Target, a bacterial WYL domain-containing protein (possibly a single domain of it): MYDGTKEKVTLLCKNELMNYIVDKFGDEVETSPTDDSHFKAVVEVSVSQTFFAWVFQFNGEVKVTNPSAVVSRYREMLENALK

Starting binder, a nanobody: QVQLQESGGGLVQAGGSLRLSCAASGNIYIINLMGWYRQAPGKERELVASILISGYTNYADSVKGRFTISRDNAKNTVYLQMNSLKPEDTAVYYCAATGGSVRVRGAHREEVYDYWGQGTQVTVSS

This is the structural model for those sequences.
């Protein structure tokens, strides 16, 4: 079922989480290392509270880094949760 | 530039084991993908196994359950443990690597790999 417009979102992930990224987004995901313990994954997603909840489950070991509008939306959700 | 040096090849009886190593040296920043290819006489070179810096692995169907790829990121070295060897595993085995972005599915494509070793012969006698 089509859920709306997908956006390209960049995730910064700990290496150990690669299987979760591939399980969620498939093996067409483009990845590149940022250092010896982290990689970036470029994913196409419908940006939603459900997507942010999925990111949140990793306790900060998956971070949204681009685009800035999506980063800001995730930051806002987190700030609201801490109020 | 990166140089790749394979070692560990040789002659072994069917059912035996060998462990291949490939060390990367030179001007190394980060190596994302390392892999092993093989080429038997008269056949095209094929992927055997690949491993991302993250530890994510892929294997050719013909070697699943018999071969294990691993890497030591601190040493920029990739290993291939080859168990239950068969005569059809006889080939020149090549180490390959790239530092750039890759699609996980794209690890089977030779053009993804920027660096290649000279190869090491593995011969499995019946």
């Amino acid at each position: 079922m089509y859920d709306g417009t997908k956006e390209k979102v960049t995730l910064l992930c700990k290496n150990e989480l690669m299987n979760y990224i591939v399980d969620k987004f498939g093996d067409e995901v483009e990845t590149s290392p940022t250092d010896d313990s982290h990689f970036k994954a470029v994913v196409e997603v419908s940006v939603s509270q459900t997507f942010f909840a999925w990111v949140f489950q990793f306790n900060g070991e998956v971070k949204v880094t681009n685009p800035s509008a999506v980063v800001s939306r995730y930051r806002e959700m987190l700030e609201n949760a801490l109020k | 530039q990166v140089q790749l040096q394979e070692s560990g090849g040789g002659l072994v009886q069917a059912g035996g084991s060998l462990r291949l190593s490939c060390a990367a040296s030179g001007n190394i920043y980060i190596i994302n993908l390392m892999g092993w290819y093989r080429q038997a006489p008269g056949k095209e070179r094929e992927l055997v196994a690949s491993i991302l810096i993250s530890g994510y692995t892929n294997y050719a169907d013909s070697v699943k359950g018999r071969f294990t790829i691993s890497r030591d990121n601190a040493k920029n070295t990739v290993y291939l443990q080859m168990n239950s060897l068969k005569p059809e595993d006889t080939a020149v085995y090549y180490c390959a690597a790239t530092g750039g972005s890759v699609r996980v599915r794209g690890a089977h494509r030779e053009e993804v790999y920027d660096y290649w070793g000279q190869g090491t012969q593995v011969t499995v006698s019946s």

The site combines a helical face of the target (N15, M18, N19, V22) with an acidic loop and strand running from D27 to D36. The binder's CDR2 rests on the helix, its CDR1 touches the target's P33 and D35, and its CDR3 hydrogen-bonds to the backbone at the target's D27, V29 and T31. Numbering is sequential along each chain, with no antibody scheme.

All structures and binding effects here are computed, and none has been measured. Each mutant is built from, and compared with, the best design so far: the template. Changes are always to the binder.

## Mutant 1: CDR1 and CDR2

Problem: What verdict would you give I31F, L52I, I53G and S54D for binding the target?

Solution: Unfavourable; predicted binding goes down, and the template stays. In CDR2, S54 lies against the target's N15 and M18, while aspartate keeps only N15. Glycine gives up I53's light contacts with the target's N15, P33, D35 and D36. Positions 31 and 52 contribute little either way. The binder's N32 gains a hydrogen bond, but V104 loses one. A thinner CDR2 surface may explain the drop.

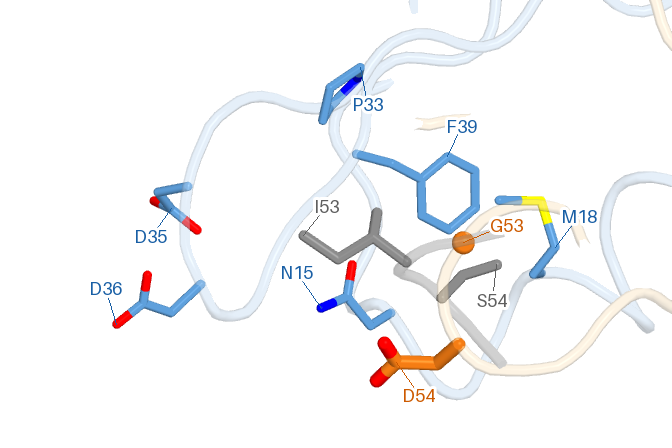
S54D and I53G beside the target's N15, M18, P33 and D35, with old side chains gray, new ones orange and target residues blue. These views use one predicted model apiece and draw its polar contacts as dashes; only those that persist from model to model count as bonds in the text.

## Mutant 2: positions 52 and 105

Problem: Are L52R and R105H together harmful or helpful to the complex?

Solution: Very harmful, by prediction, so neither is kept. R105 in CDR3 forms salt bridges with the target's D27 and E28, and L52 grazes its M18 and T31. The mutant has no reliable docked position. Histidine is shorter and mostly uncharged, so it plausibly loses the bridges, while R52 brings charge beside a greasy methionine.

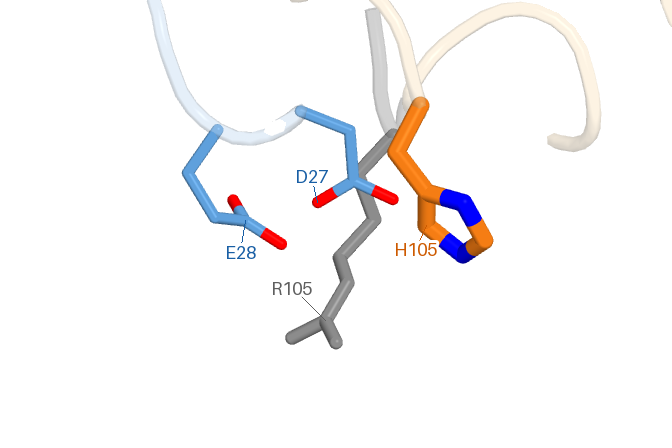
R105H near the target's D27 and E28.

## Mutant 3: position 101

Problem: Suppose S101F were introduced. What would happen to binding?

Solution: It would probably weaken sharply, and the template stands. S101 in CDR3 sits against the target's E30, and phenylalanine alone is enough to leave the docking uncertain. A large ring likely cannot fit where the two backbones draw together.

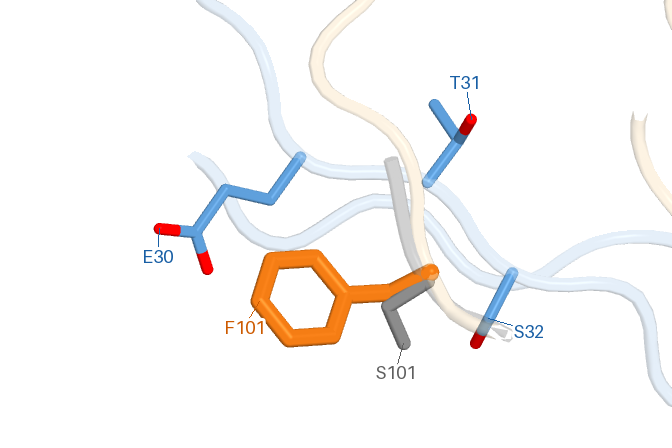
S101F with the target's E30, T31 and S32.

## Mutant 4: positions 30 and 104

Problem: How would you judge I30L with V104F?

Solution: Strongly unfavourable; computed binding falls, and both are dropped. I30 covers the target's P33 and D35. V104 nestles against its V22 and D27 while bonding to the backbone of D27 and V29. No convincing complex emerges. Extra bulk at 104 is a suspect, though I30L cannot be cleared.

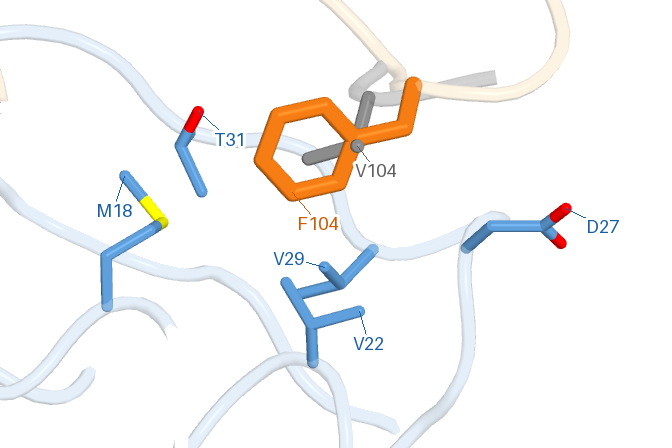
V104F among the target's M18, V22, D27, V29 and T31.

## Mutant 5: position 99

Problem: Does G99R harm or help the complex?

Solution: Neither; it is predicted to be roughly neutral and is not adopted. Glycine and arginine both just brush the target's P33. The added charge finds no acidic partner from this part of CDR3.

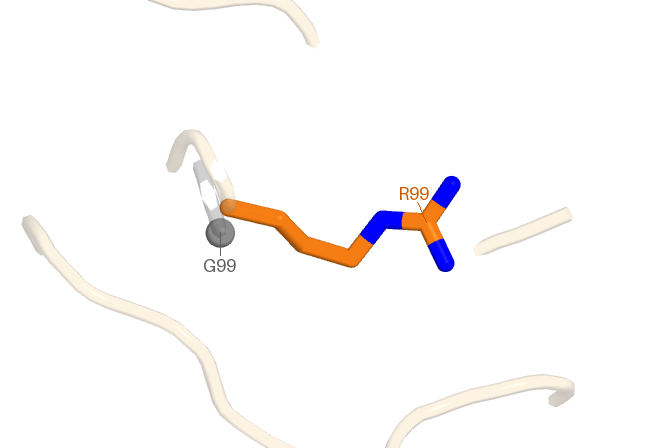
G99R, with no target residue close enough to draw.

## Mutant 6: position 54

Problem: Suppose the binder carried S54T. How would binding respond?

Solution: It would likely improve, and this mutant becomes the template. Threonine keeps serine's contacts with the target's N15 and M18 and also reaches F39. Its extra methyl group probably fills a small hydrophobic gap while the hydroxyl is preserved.

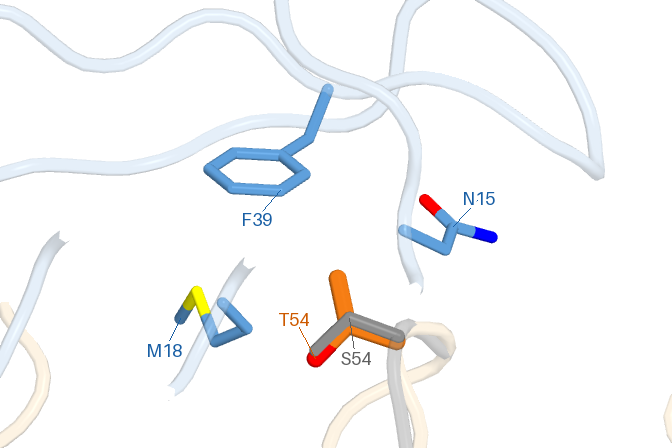
S54T beside the target's N15, M18 and F39.

## Mutant 7: CDR2 and CDR3

Problem: What is your verdict on L52F, Y56T, R103K and R105K?

Solution: Unfavourable; modelled binding drops, and the template holds. F52 settles onto the target's M18, but replacing Y56 with threonine uncovers its N19 and V22. Both lysines keep salt bridges to the target's E28 yet pack against it less than the arginines do. Lost surface contact may be the cost, since the charge pairing survives.

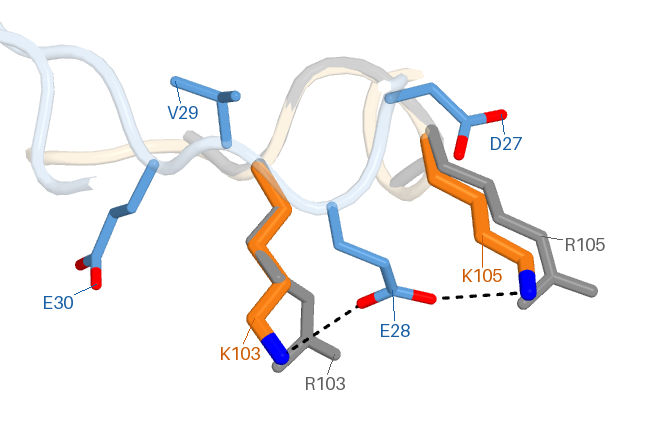
R103K and R105K along the target's D27 to E30.

## Mutant 8: position 98

Problem: Is T98L harmful or helpful?

Solution: Neither, in the prediction, so T98 stays. This position near the start of CDR3 makes no lasting target contact as either threonine or leucine.

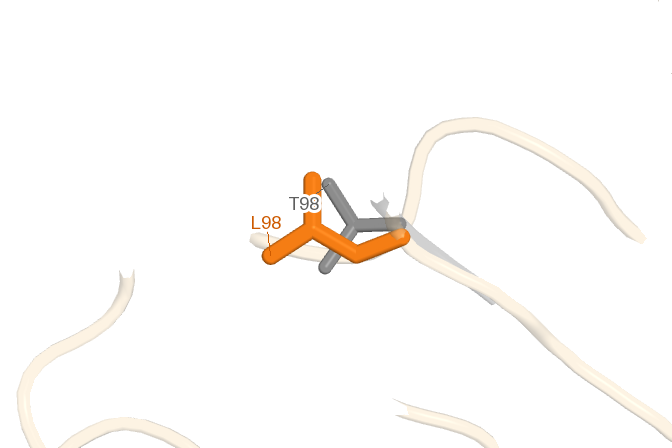
T98L, with no target residue near enough to show.

## Mutant 9: positions 54 and 103

Problem: What would happen to binding with T54S and R103G?

Solution: It would probably weaken greatly, and both are discarded. T54 reaches the target's F39, and R103 lies over its E28 and E30, forming a salt bridge with E28. The mutant finds no dependable placement. Because the starting design docks with S54, R103G is the likelier cause: glycine removes the side chain and may loosen the loop.

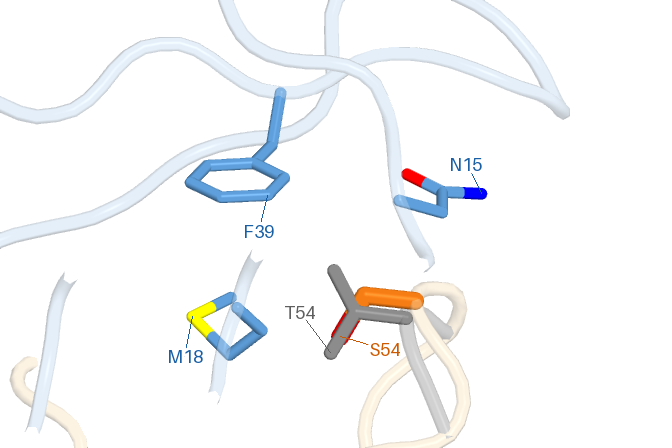
T54S near the target's N15, M18 and F39.

## Mutant 10: positions 29 and 103

Problem: What verdict would you give Y29P with R103Y?

Solution: Favourable; predicted binding goes up, and both enter the template. Y103 gives up arginine's salt bridge but spreads across the target's E28, V29 and E30, suggesting that coverage can stand in for charge here. Position 29 stays off the target, though proline may stiffen CDR1, so the credit is unresolved.

Elsewhere, the binder's N32 bonds to the target's T31 backbone and I53 settles on its P33, while Y56 loses touch with its N19.

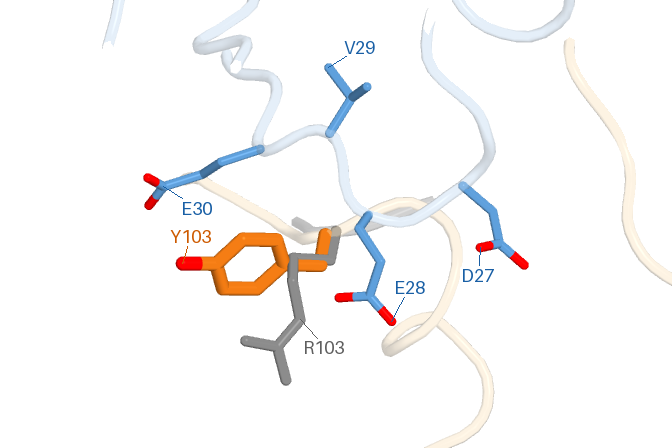
R103Y over the target's E28, V29 and E30.

## Mutant 11: positions 54 and 56

Problem: Would T54N and Y56T harm or help the complex?

Solution: They are predicted to harm it badly and are left behind. T54 and Y56 together cover the target's N15, M18, V22 and F39, and without them the docking is unreliable. Asparagine is more polar than T54 and threonine much shorter than Y56, so both plausibly cover this largely hydrophobic patch less well.

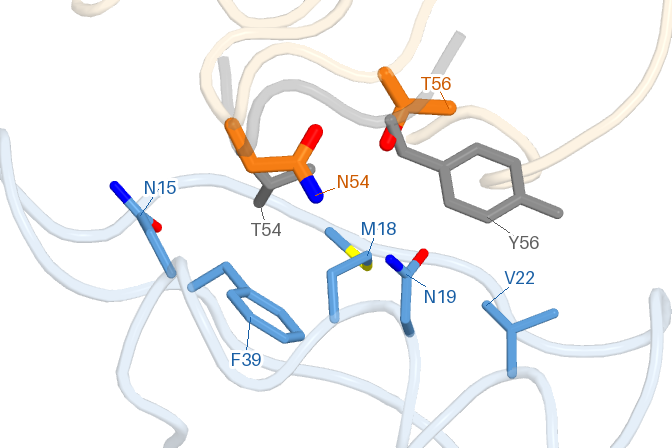
T54N and Y56T facing the target's N15, M18, V22 and F39.

## Mutant 12: positions 102 and 104

Problem: Suppose V102P and V104P were introduced. What would binding do?

Solution: It would probably fall steeply, so the template stays. These valines make backbone hydrogen bonds with the target's T31 and V29, respectively, and the mutant has no trustworthy bound arrangement. Proline lacks a backbone NH and resists strand geometry, which likely breaks the pairing.

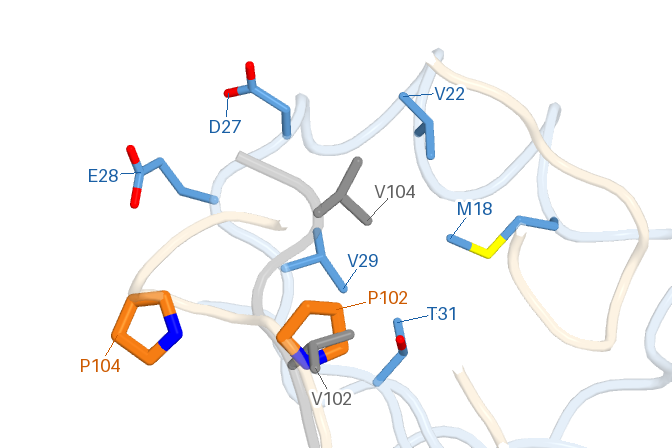
V102P and V104P, laid onto the template's pose, near the target's V22, D27, V29 and T31.

## Mutant 13: positions 54 and 104

Problem: How would you rate T54I with V104F?

Solution: Strongly unfavourable; computed binding goes down, and neither is kept. F104 adds contacts with the target's M18, T31 and F39 and regains a backbone bond to D27. However, I54 loses the target's N15, the binder's I30 lets go of D35, and V102 loses one bond to T31. The ring may be wedging its neighbours out of place: more contacts need not mean a better fit.

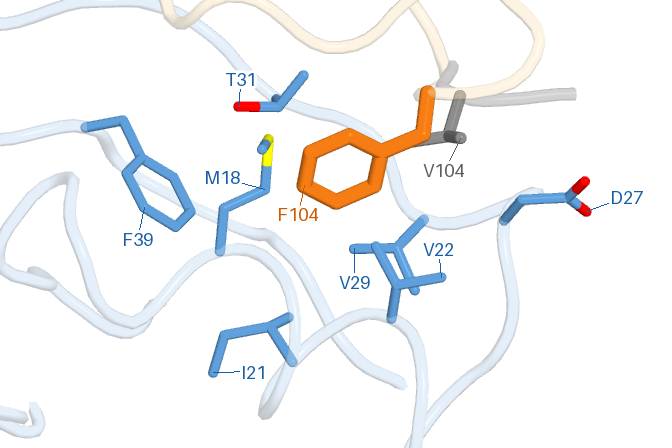
V104F amid the target's M18, V22, V29, T31 and F39.

## Mutant 14: positions 99 to 104

Problem: Are G99W, S101Q, V102S and V104L harmful or helpful?

Solution: Very harmful, as modelled, and the template is unchanged. The original residues line the target from P33 back to D27, and the mutant cannot be placed with confidence. Three side chains grow, while serine favours a strand less than valine does. Either crowding or poorer pairing could be responsible.

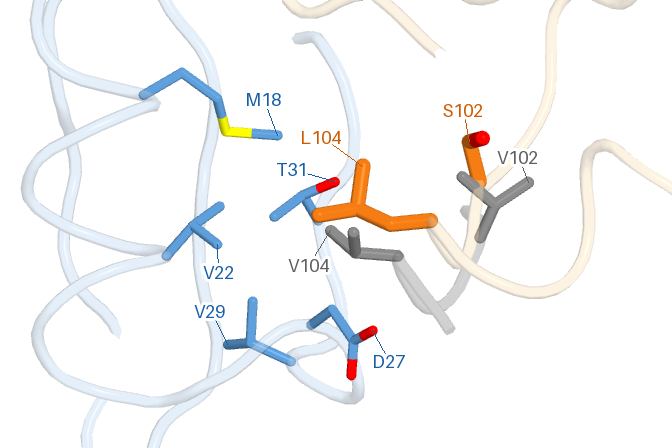
V104L and V102S near the target's V22, D27, V29 and T31.

## Mutant 15: along CDR3

Problem: Suppose S101A, A107I, E111D and Y113F were made together. What would happen to binding?

Solution: It would likely improve, and all four join the template. A101 rests on the target's E30 as serine does, consistent with a spot suited to small residues. The other three positions make no steady target contact, and V102 loses one bond to the target's T31. The contacts do not explain the gain.

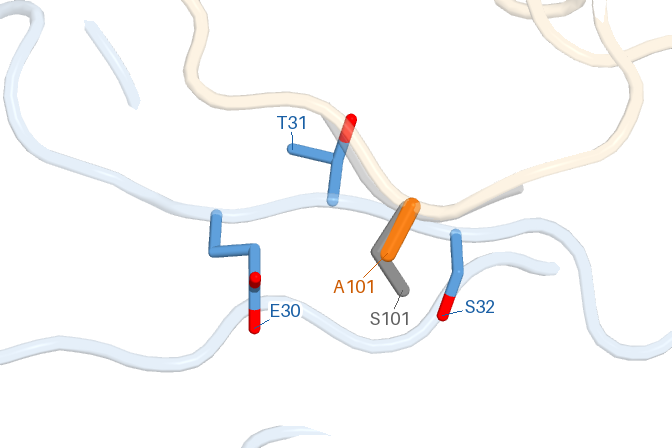
S101A beside the target's E30, T31 and S32.

## Mutant 16: positions 102 and 105

Problem: What verdict would you give V102A with R105N?

Solution: Strongly unfavourable; predicted binding drops, and the template remains. Both positions keep their backbone bonds, A102 regains a second bond to the target's T31, and V104 reaches its M18. But neutral N105 cannot form arginine's salt bridge with the target's E28. That is the clearest loss, although trimming V102 may also matter.

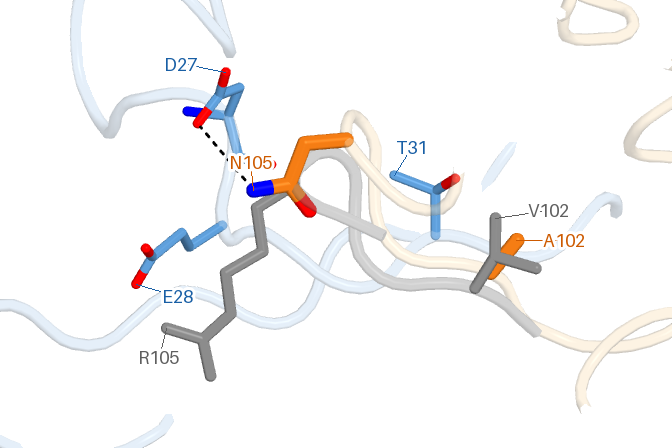
R105N and V102A with the target's D27, E28 and T31.

## Mutant 17: positions 98 and 106

Problem: Do T98L and G106D harm or help the complex?

Solution: They are predicted to help, and both are carried forward. Neither CDR3 position holds a target contact before or after, but the binder's L52 now rests on the target's T31. T98L alone is neutral on an earlier template, which hints at G106D or the combination, perhaps acting through loop shape.

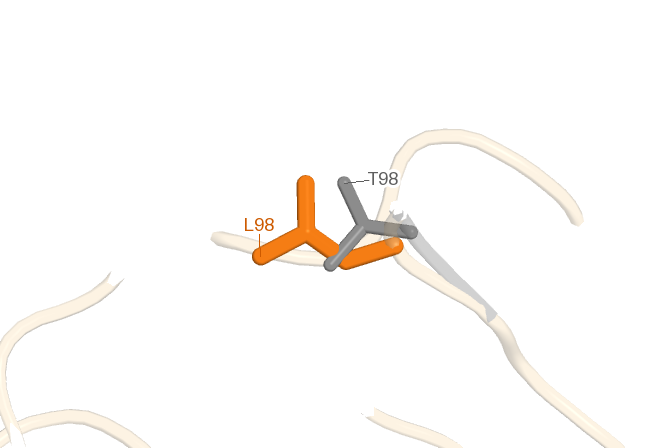
T98L, with no target residue within drawing range.

## What this target wants

The best design overall is mutant 17: QVQLQESGGGLVQAGGSLRLSCAASGNIPIINLMGWYRQAPGKERELVASILITGYTNYADSVKGRFTISRDNAKNTVYLQMNSLKPEDTAVYYCAALGGAVYVRDIHREDVFDYWGQGTQVTVSS

It carries Y29P, S54T, T98L, S101A, R103Y, G106D, A107I, E111D and Y113F. Its modelled interface is confident, and its predicted binding is far better than the starting design's.

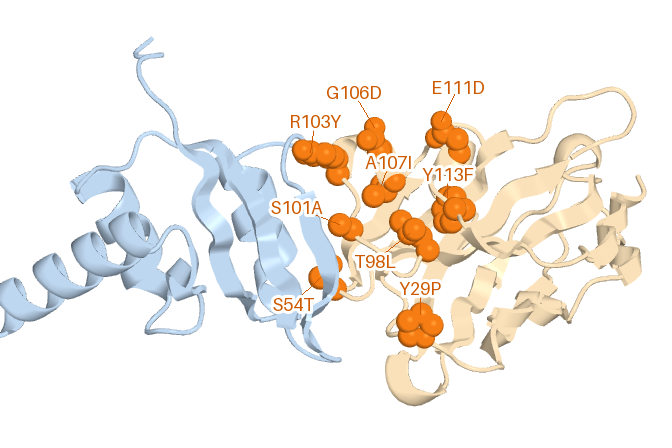
The whole final complex, with the target pale blue, the binder pale orange and side chains that differ from the start as orange spheres.

The predictions favor a CDR3 that pairs with the target's backbone through positions 102, 104 and 105. They favor a small residue at 101, valines at 102 and 104, a broad side chain such as tyrosine at 103, and arginine at 105 facing the target's D27 and E28.

On the helical side, they favor threonine at 54 against the target's N15, M18 and F39, with Y56 covering its M18 and V22. The binder's I30, N32, L52 and I53 complete the interface along the target's T31 to D35.

They argue against a bulky ring at 101 and, less certainly because these changes come in groups, against larger residues at 104, prolines in the paired segment, glycine at 103, a shortened 56 and loss of positive charge at 105.